Q: The target is the fimbrial-type adhesion domain-containing protein from Acinetobacter, and the binder is a 65-residue minibinder. What are the two sequences?

A: Both are below. Every structure and every binding outcome discussed here is computed; none comes from an assay.

Target sequence: MKNKFLFGLLLLSSTSTFAMIDQEGVIHLSGYIYSATCELDINNQGPKDVGVNMGRYPTSSFSKIGDEVGGEGGFGDIKVSLKNCPATGDLAVSFNGSTVAGNNEILSLDQAATGDTAQGLGVHIYSDNDLSKPLNLDGSQAIKTTVTNSAEHEEGFVARYVSTAETVESGEANATLNFRVTYK
Starting binder: QELVPDARYRIKLFGYIGDDDDEEIMNKLFKKYGNGNPTYEEWLKIMREFRRERRRRRRRRRRRQ

Q: With the starting binder as the baseline, what happens with p.Tyr9Ala and p.Leu13Ile together?

A: Both residues sit on the binder's first strand. Tyr9 packs on the target's Leu40, Pro47 and Phe179; Leu13 packs on its Val52, Met54, Val123 and Ala175. Each also pairs backbone to backbone with the target. Predicted binding is unchanged, so the baseline stays. Ala9 keeps only Phe179, and Ile13 keeps Met54 and Ala175, yet both backbone pairings survive, which may be what holds the strand in place.

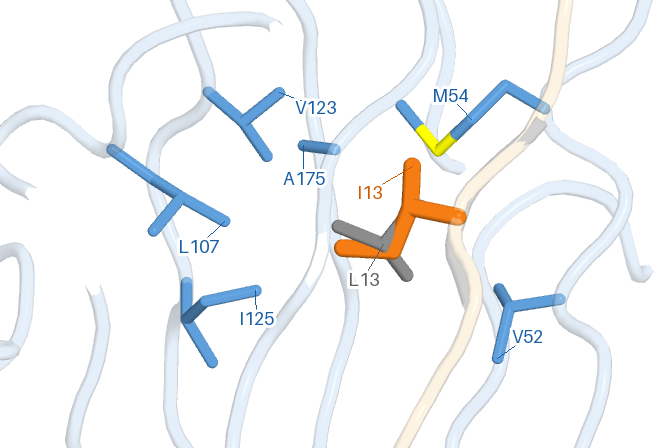
Close-up of p.Leu13Ile, with the old side chain in gray, the new one in orange and target residues including Val52, Met54, Val123 and Ala175 in blue. Only one of the repeated predictions is pictured each time, with dashes for its possible hydrogen bonds; the text follows the consensus of the predictions, so the two can differ.

Q: And p.Gly18Met, p.Asp22Ile and p.Phe30Leu?

A: Gly18, in a loop, pairs through its backbone with the target's Tyr57 and Thr59. On the first helix, Asp22 lies near Ser170 without much contact, and Phe30 packs on Arg56. Computed binding stays level, and the baseline is kept. Met18 adds packing on Arg56 and Tyr57, Ile22 touches nothing steadily, and Leu30 still covers Arg56. Any gain from Met18 may be offset elsewhere, since binder Arg10 loses its salt bridge with the target's Asp49.

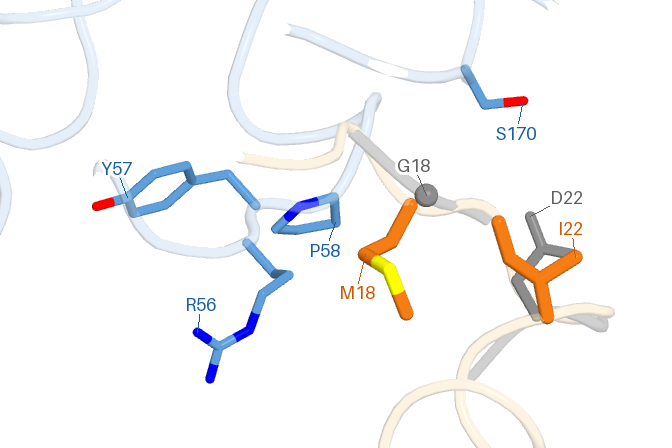
Close-up of p.Gly18Met and p.Asp22Ile near target residues Arg56, Tyr57, Pro58 and Ser170.

Q: What about p.Lys12Thr with p.Asp22Glu?

A: Lys12, mid-strand, pairs through its backbone with the target's Val50 and Val52, and its side chain hydrogen-bonds to Thr176. Asp22 still only skirts Ser170. This mutant is predicted to boost binding and becomes the baseline. Thr12 keeps both backbone pairings but gives up the bond to Thr176, while Glu22 finds no steady partner. A shorter, uncharged side chain may suit a strand position better than lysine, though the two replacements are not separated.

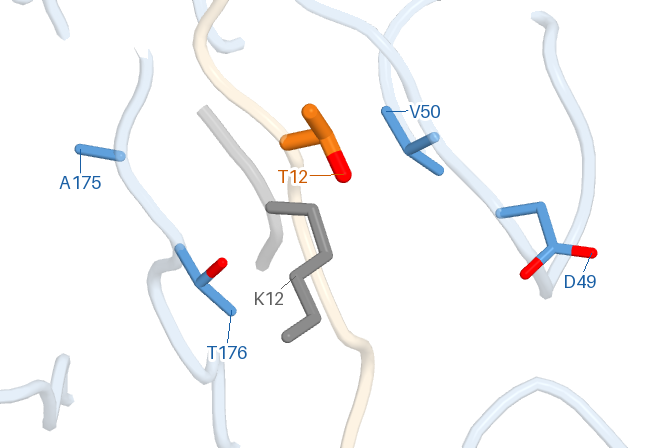
Close-up of p.Lys12Thr near target residues Asp49, Val50, Ala175 and Thr176.

Q: Next, p.Asp6Val, p.Leu13Met and p.Asp19Gln?

A: Asp6 forms a salt bridge with the target's Arg180. Leu13 packs on Val52, Met54 and Ala175, and Asp19, in the loop before the first helix, hydrogen-bonds to Ser170. The mutant is predicted to bind about as well as the baseline, which stays. Val6 packs on Arg180 and Thr182 instead of pairing charges, Met13 adds Leu177 to its contacts, and Gln19 loses its bond. The extra greasy packing may roughly balance the lost polar contacts.

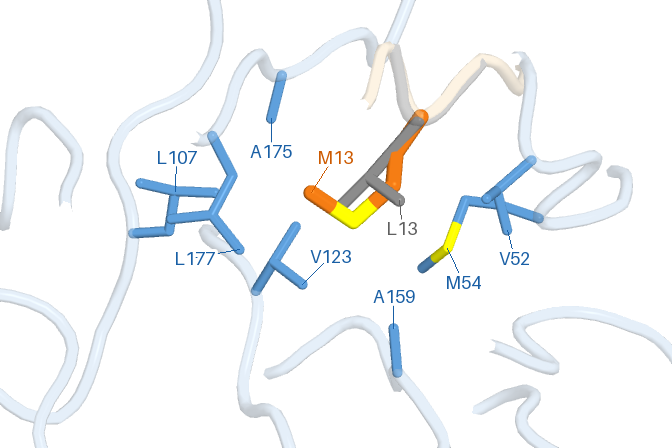
Close-up of p.Leu13Met near target residues Val52, Met54, Ala175 and Leu177.

Q: How does p.Val4Gln with p.Met47Phe fare?

A: Val4, near the start of the strand, packs on the target's Lys184; Met47, on the second helix, has no steady target contact. Predicted binding is reduced, and the baseline stands. Phe47 does gain packing on Glu172 and Asn174, but Gln4 only comes near Tyr32, Thr182 and Tyr183, and binder Phe14 loses its packing on Val52 and Asn53. Trading a greasy side chain for a polar one at position 4 may contribute, but the pair leaves that unproven.

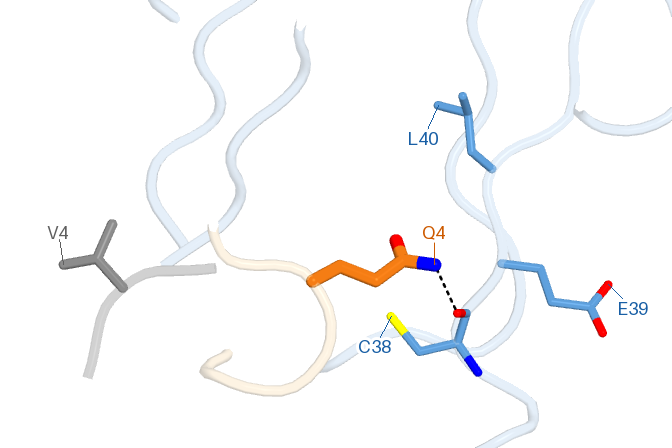
Close-up of p.Val4Gln, with the old binder laid onto the new pose, near target residues Cys38, Glu39 and Leu40.

Q: What do p.Tyr9Trp and p.Thr12Tyr do?

A: Tyr9's side chain hydrogen-bonds to the backbone of the target's Leu40 and packs on Leu40, Asp41, Ile42, Pro47 and Phe179, while its backbone pairs with Phe179. Thr12 contributes its backbone pairings with Val50 and Val52. Together the replacements are predicted to weaken binding, so the baseline remains. Trp9 still packs on Leu40, Pro47 and Phe179 but loses both kinds of hydrogen bond. Tyr12 adds packing on Asp49 and Thr176. The binder's pose shifts, perhaps because two larger side chains crowd the strand.

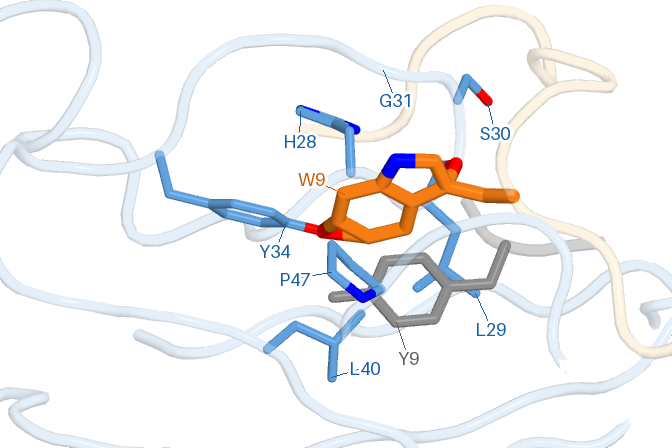
Close-up of p.Tyr9Trp near target residues Tyr34, Leu40 and Pro47.

Q: Position 18 again, now p.Gly18Pro, with p.Glu23Gln?

A: Gly18 still pairs with the target's Tyr57 and Thr59 through its backbone, and Glu23, on the first helix, forms a salt bridge with Arg56. Computed binding goes up, and this mutant is the new baseline. Pro18 keeps the pairing with Thr59, loses the one with Tyr57, and packs on Tyr57 and Pro58. Gln23 gives up the salt bridge and sits loosely near Pro58. Proline's stiffness and nonpolar surface may suit this loop, though Gln23 could share in the gain.

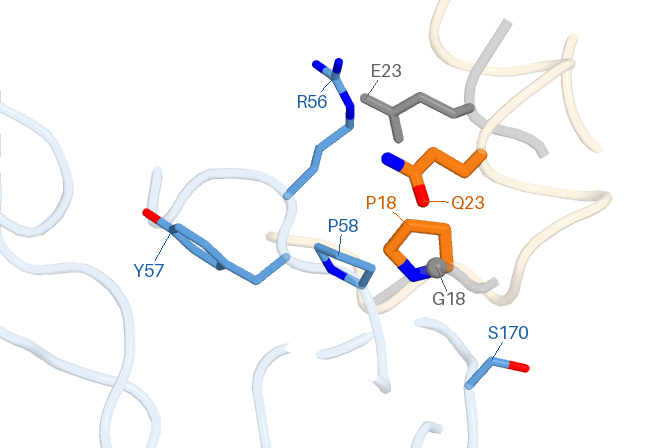
Close-up of p.Gly18Pro and p.Glu23Gln near target residues Arg56, Tyr57, Pro58 and Ser170.

Q: Then p.Thr12Val and p.Phe14Tyr?

A: Thr12 has its two backbone pairings, with the target's Val50 and Val52. Phe14, further along the strand, packs on Gly51, Val52 and Asn53 and pairs with Val52 and Met54. There is no predicted change in binding, and the baseline stays. Val12 and Tyr14 reproduce all of those contacts. Valine is close to threonine in size, and tyrosine keeps the aromatic ring, which probably explains the tie.

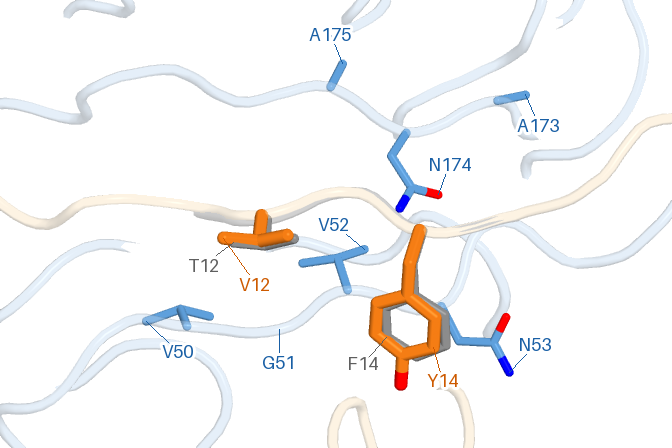
Close-up of p.Phe14Tyr and p.Thr12Val near target residues Val50, Gly51, Val52 and Asn53.

Q: What of p.Leu3Pro and p.Phe30Tyr?

A: Leu3, in the leading loop, has no steady target contact, and Phe30 packs on the target's Arg56. The mutant is predicted neither to strengthen nor to weaken binding, so the baseline is retained. Pro3 only grazes His28 and Tyr34, while Tyr30 still packs on Arg56. With so little changed at either site, a level result is unsurprising, although binder Arg10 also loses its salt bridge with Asp49.

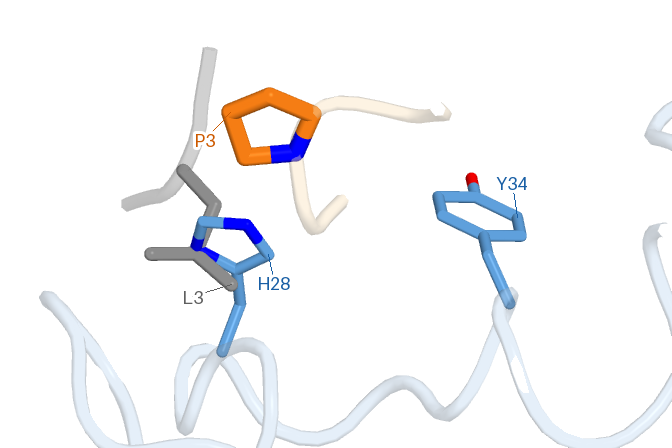
Close-up of p.Leu3Pro, with the old binder laid onto the new pose, near target residues His28 and Tyr34.

Q: Now three together: p.Pro5Leu, p.Arg10Asn and p.Gly36Glu?

A: Pro5, on the strand, packs on the target's Tyr34. Arg10 packs on Asp49 and Thr176, forms a salt bridge with Asp49 and pairs with Val50 through its backbone. Gly36, in the loop between the helices, touches nothing. The mutant is predicted to strengthen binding and becomes the baseline. Leu5 packs on Cys38 and Leu40 and gains a backbone pairing with Tyr183. Asn10 loses the salt bridge but makes backbone hydrogen bonds to Asp49 and Val50. Glu36 forms a salt bridge with Arg56, a sensible match of opposite charges. Which replacement matters most is not resolved.

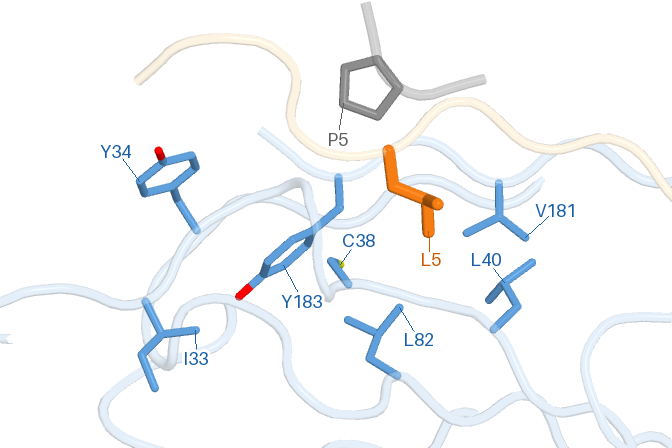
Close-up of p.Pro5Leu near target residues Tyr34, Cys38, Leu40 and Tyr183.

Q: And p.Gln23Asp with p.Trp43Tyr?

A: Gln23 now packs on the target's Pro58, and Trp43, on the second helix, packs on Glu172 and Asn174. The pair is predicted to diminish binding, leaving the baseline in place. Asp23 has no steady contact, and Tyr43 does little more than approach Asn174. Tyrosine's smaller ring may not reach as much of the surface as tryptophan's, but the loss at position 23 could matter too.

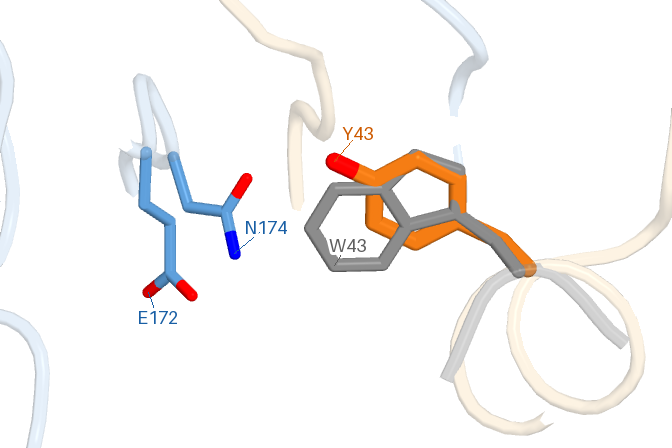
Close-up of p.Trp43Tyr near target residues Glu172 and Asn174.

Q: What follows from p.Asn10His, p.Phe14Gln and p.Phe30Tyr?

A: Asn10 makes backbone hydrogen bonds to the target's Asp49 and Val50. Phe14 packs on Gly51, Val52 and Asn53 besides its backbone pairings, and Phe30 covers Arg56. The mutant is predicted to destabilize the complex severely, so the baseline holds. His10 packs on Asp49, hydrogen-bonds to Asn178 and keeps only the Val50 pairing. Gln14 keeps its backbone pairings but swaps its former packing for Asn174. Tyr30 covers Arg56 as before. Losing the aromatic ring at 14 is a likely contributor, but His10 is not cleared.

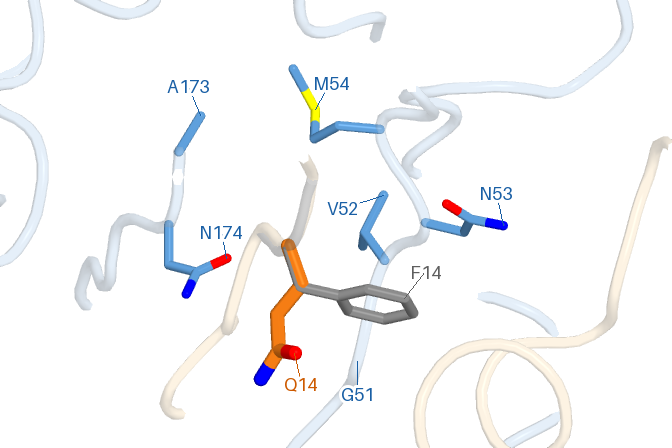
Close-up of p.Phe14Gln near target residues Gly51, Val52, Asn53 and Asn174.

Q: How about p.Asn10Leu and p.Tyr16Lys?

A: Asn10 has the same two backbone bonds, to the target's Asp49 and Val50. Tyr16, in the loop after the strand, pairs through its backbone with Gly55 and Tyr57 and packs on Gly171 and Glu172. Computed binding goes down sharply; the baseline is unchanged. The model does not settle on a reliable placement for this mutant, so there are no new contacts to read, and the cause stays open.

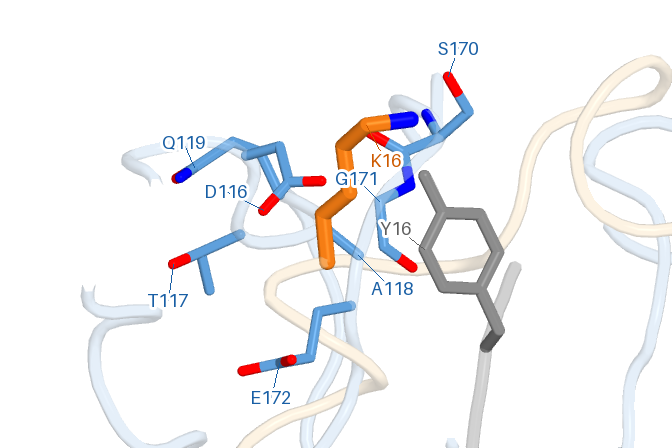
Close-up of p.Tyr16Lys, with the mutant laid onto the earlier design's pose, near target residues Ser170, Gly171 and Glu172.

Q: Two loop positions next: p.Gly15Trp and p.Pro18Phe?

A: Gly15 makes backbone hydrogen bonds to the target's Ala173 and Asn174. Pro18 packs on Tyr57 and Pro58 and pairs with Thr59. The mutant is predicted to weaken binding, and the baseline is kept. Trp15 retains its backbone bonds, hydrogen-bonds to Asn53 and packs on Gly55 and Arg56; Phe18 adds Arg56 and a pairing with Tyr57. These added contacts don't explain the drop. One possible cost is binder Tyr16's lost pairing with Gly55, perhaps displaced by the new bulk.

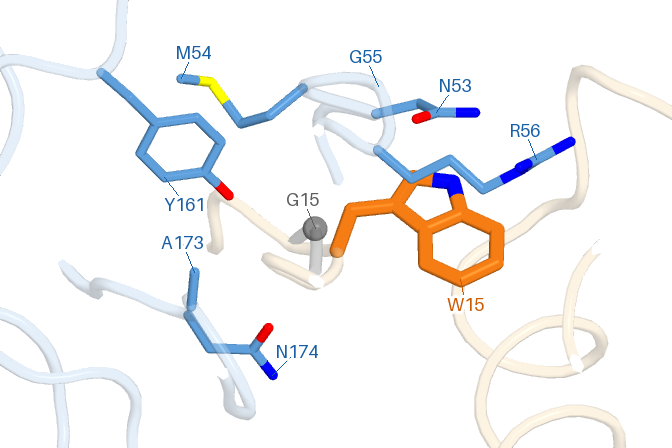
Close-up of p.Gly15Trp near target residues Asn53, Gly55, Arg56, Ala173 and Asn174.

Q: And p.Gln1Asn with p.Ala7Leu?

A: Gln1, at the binder's start, packs on the target's Lys184, and Ala7, on the strand, pairs with Val181 through its backbone. Predicted binding holds steady, and the baseline stays. Asn1 still packs on Lys184. Leu7 keeps its pairing and packs on Leu29, Gly31, Tyr32, Ile33 and Leu40, but binder Asn10 loses both its backbone bonds, which may cancel the benefit of the larger greasy side chain.

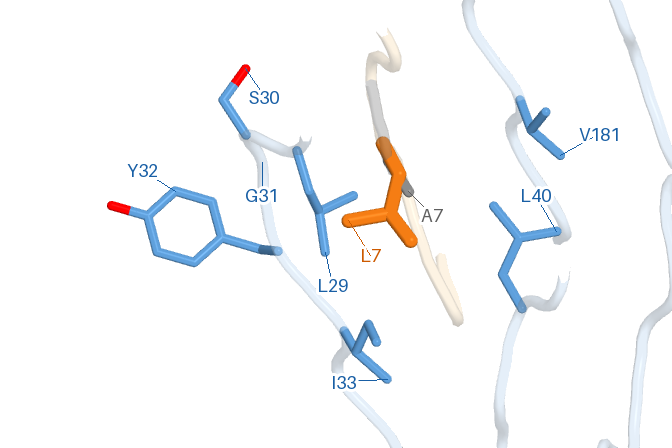
Close-up of p.Ala7Leu near target residues Leu29, Tyr32, Ile33, Leu40 and Val181.

Q: Which design stands at the end?

A: The mutant with p.Pro5Leu, p.Arg10Asn and p.Gly36Glu, which also carries Thr12, Pro18, Glu22 and Gln23 from earlier rounds. It is predicted to bind far better than the starting binder.

Final binder: QELVLDARYNITLFGYIPDDDEQEIMNKLFKKYGNENPTYEEWLKIMREFRRERRRRRRRRRRRQ

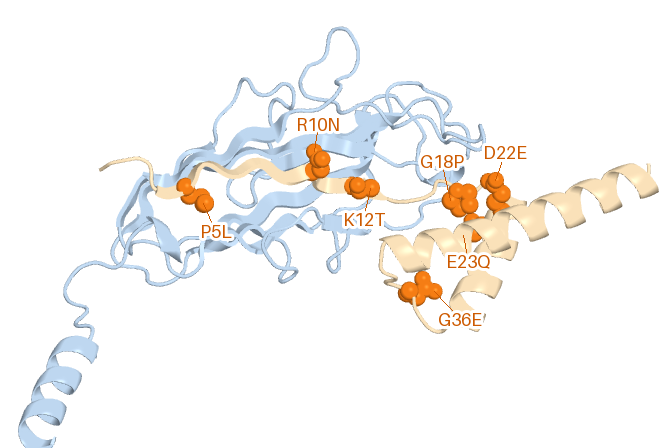
The whole final complex, with the target in pale blue, the binder in pale orange and the side chains that differ from the start as orange spheres.

Q: So what does this target want from a binder?

A: The predictions favor a strand, roughly binder residues 4 to 14, that pairs by backbone with target residues 49 to 54 on one side and 175 to 183 on the other. Position 13 accepts leucine, isoleucine or methionine, so a mid-sized greasy side chain seems enough. Position 14 favors an aromatic, phenylalanine or tyrosine; glutamine appears only in a mutant that fares far worse. Position 12 does well with threonine or valine, while lysine and tyrosine belong to weaker combinations. At 9, tyrosine is a sound choice; alanine is tolerated alongside Ile13, and tryptophan comes with a loss. Leucine at 5 and asparagine at 10 arrive together in a gain, and histidine or leucine at 10 features only in steep losses.

In the loop, the predictions favor glycine at 15, tyrosine at 16 and proline at 18, though each rests on paired replacements. Ile17 fills a largely greasy pocket around the target's Tyr57, Phe62, Leu121 and Tyr161, and is never varied. On the helices, Trp43 looks worth keeping, and position 30 tolerates phenylalanine, leucine or tyrosine against Arg56. Acidic Glu36 suits Arg56, just as Arg51 and Arg54 suit the target's Asp116 and Glu172, though those arginines are untested. What to avoid is bulk that disturbs the strand or loop, and polar side chains where greasy or aromatic packing is needed. Extra contacts alone do not guarantee a better prediction.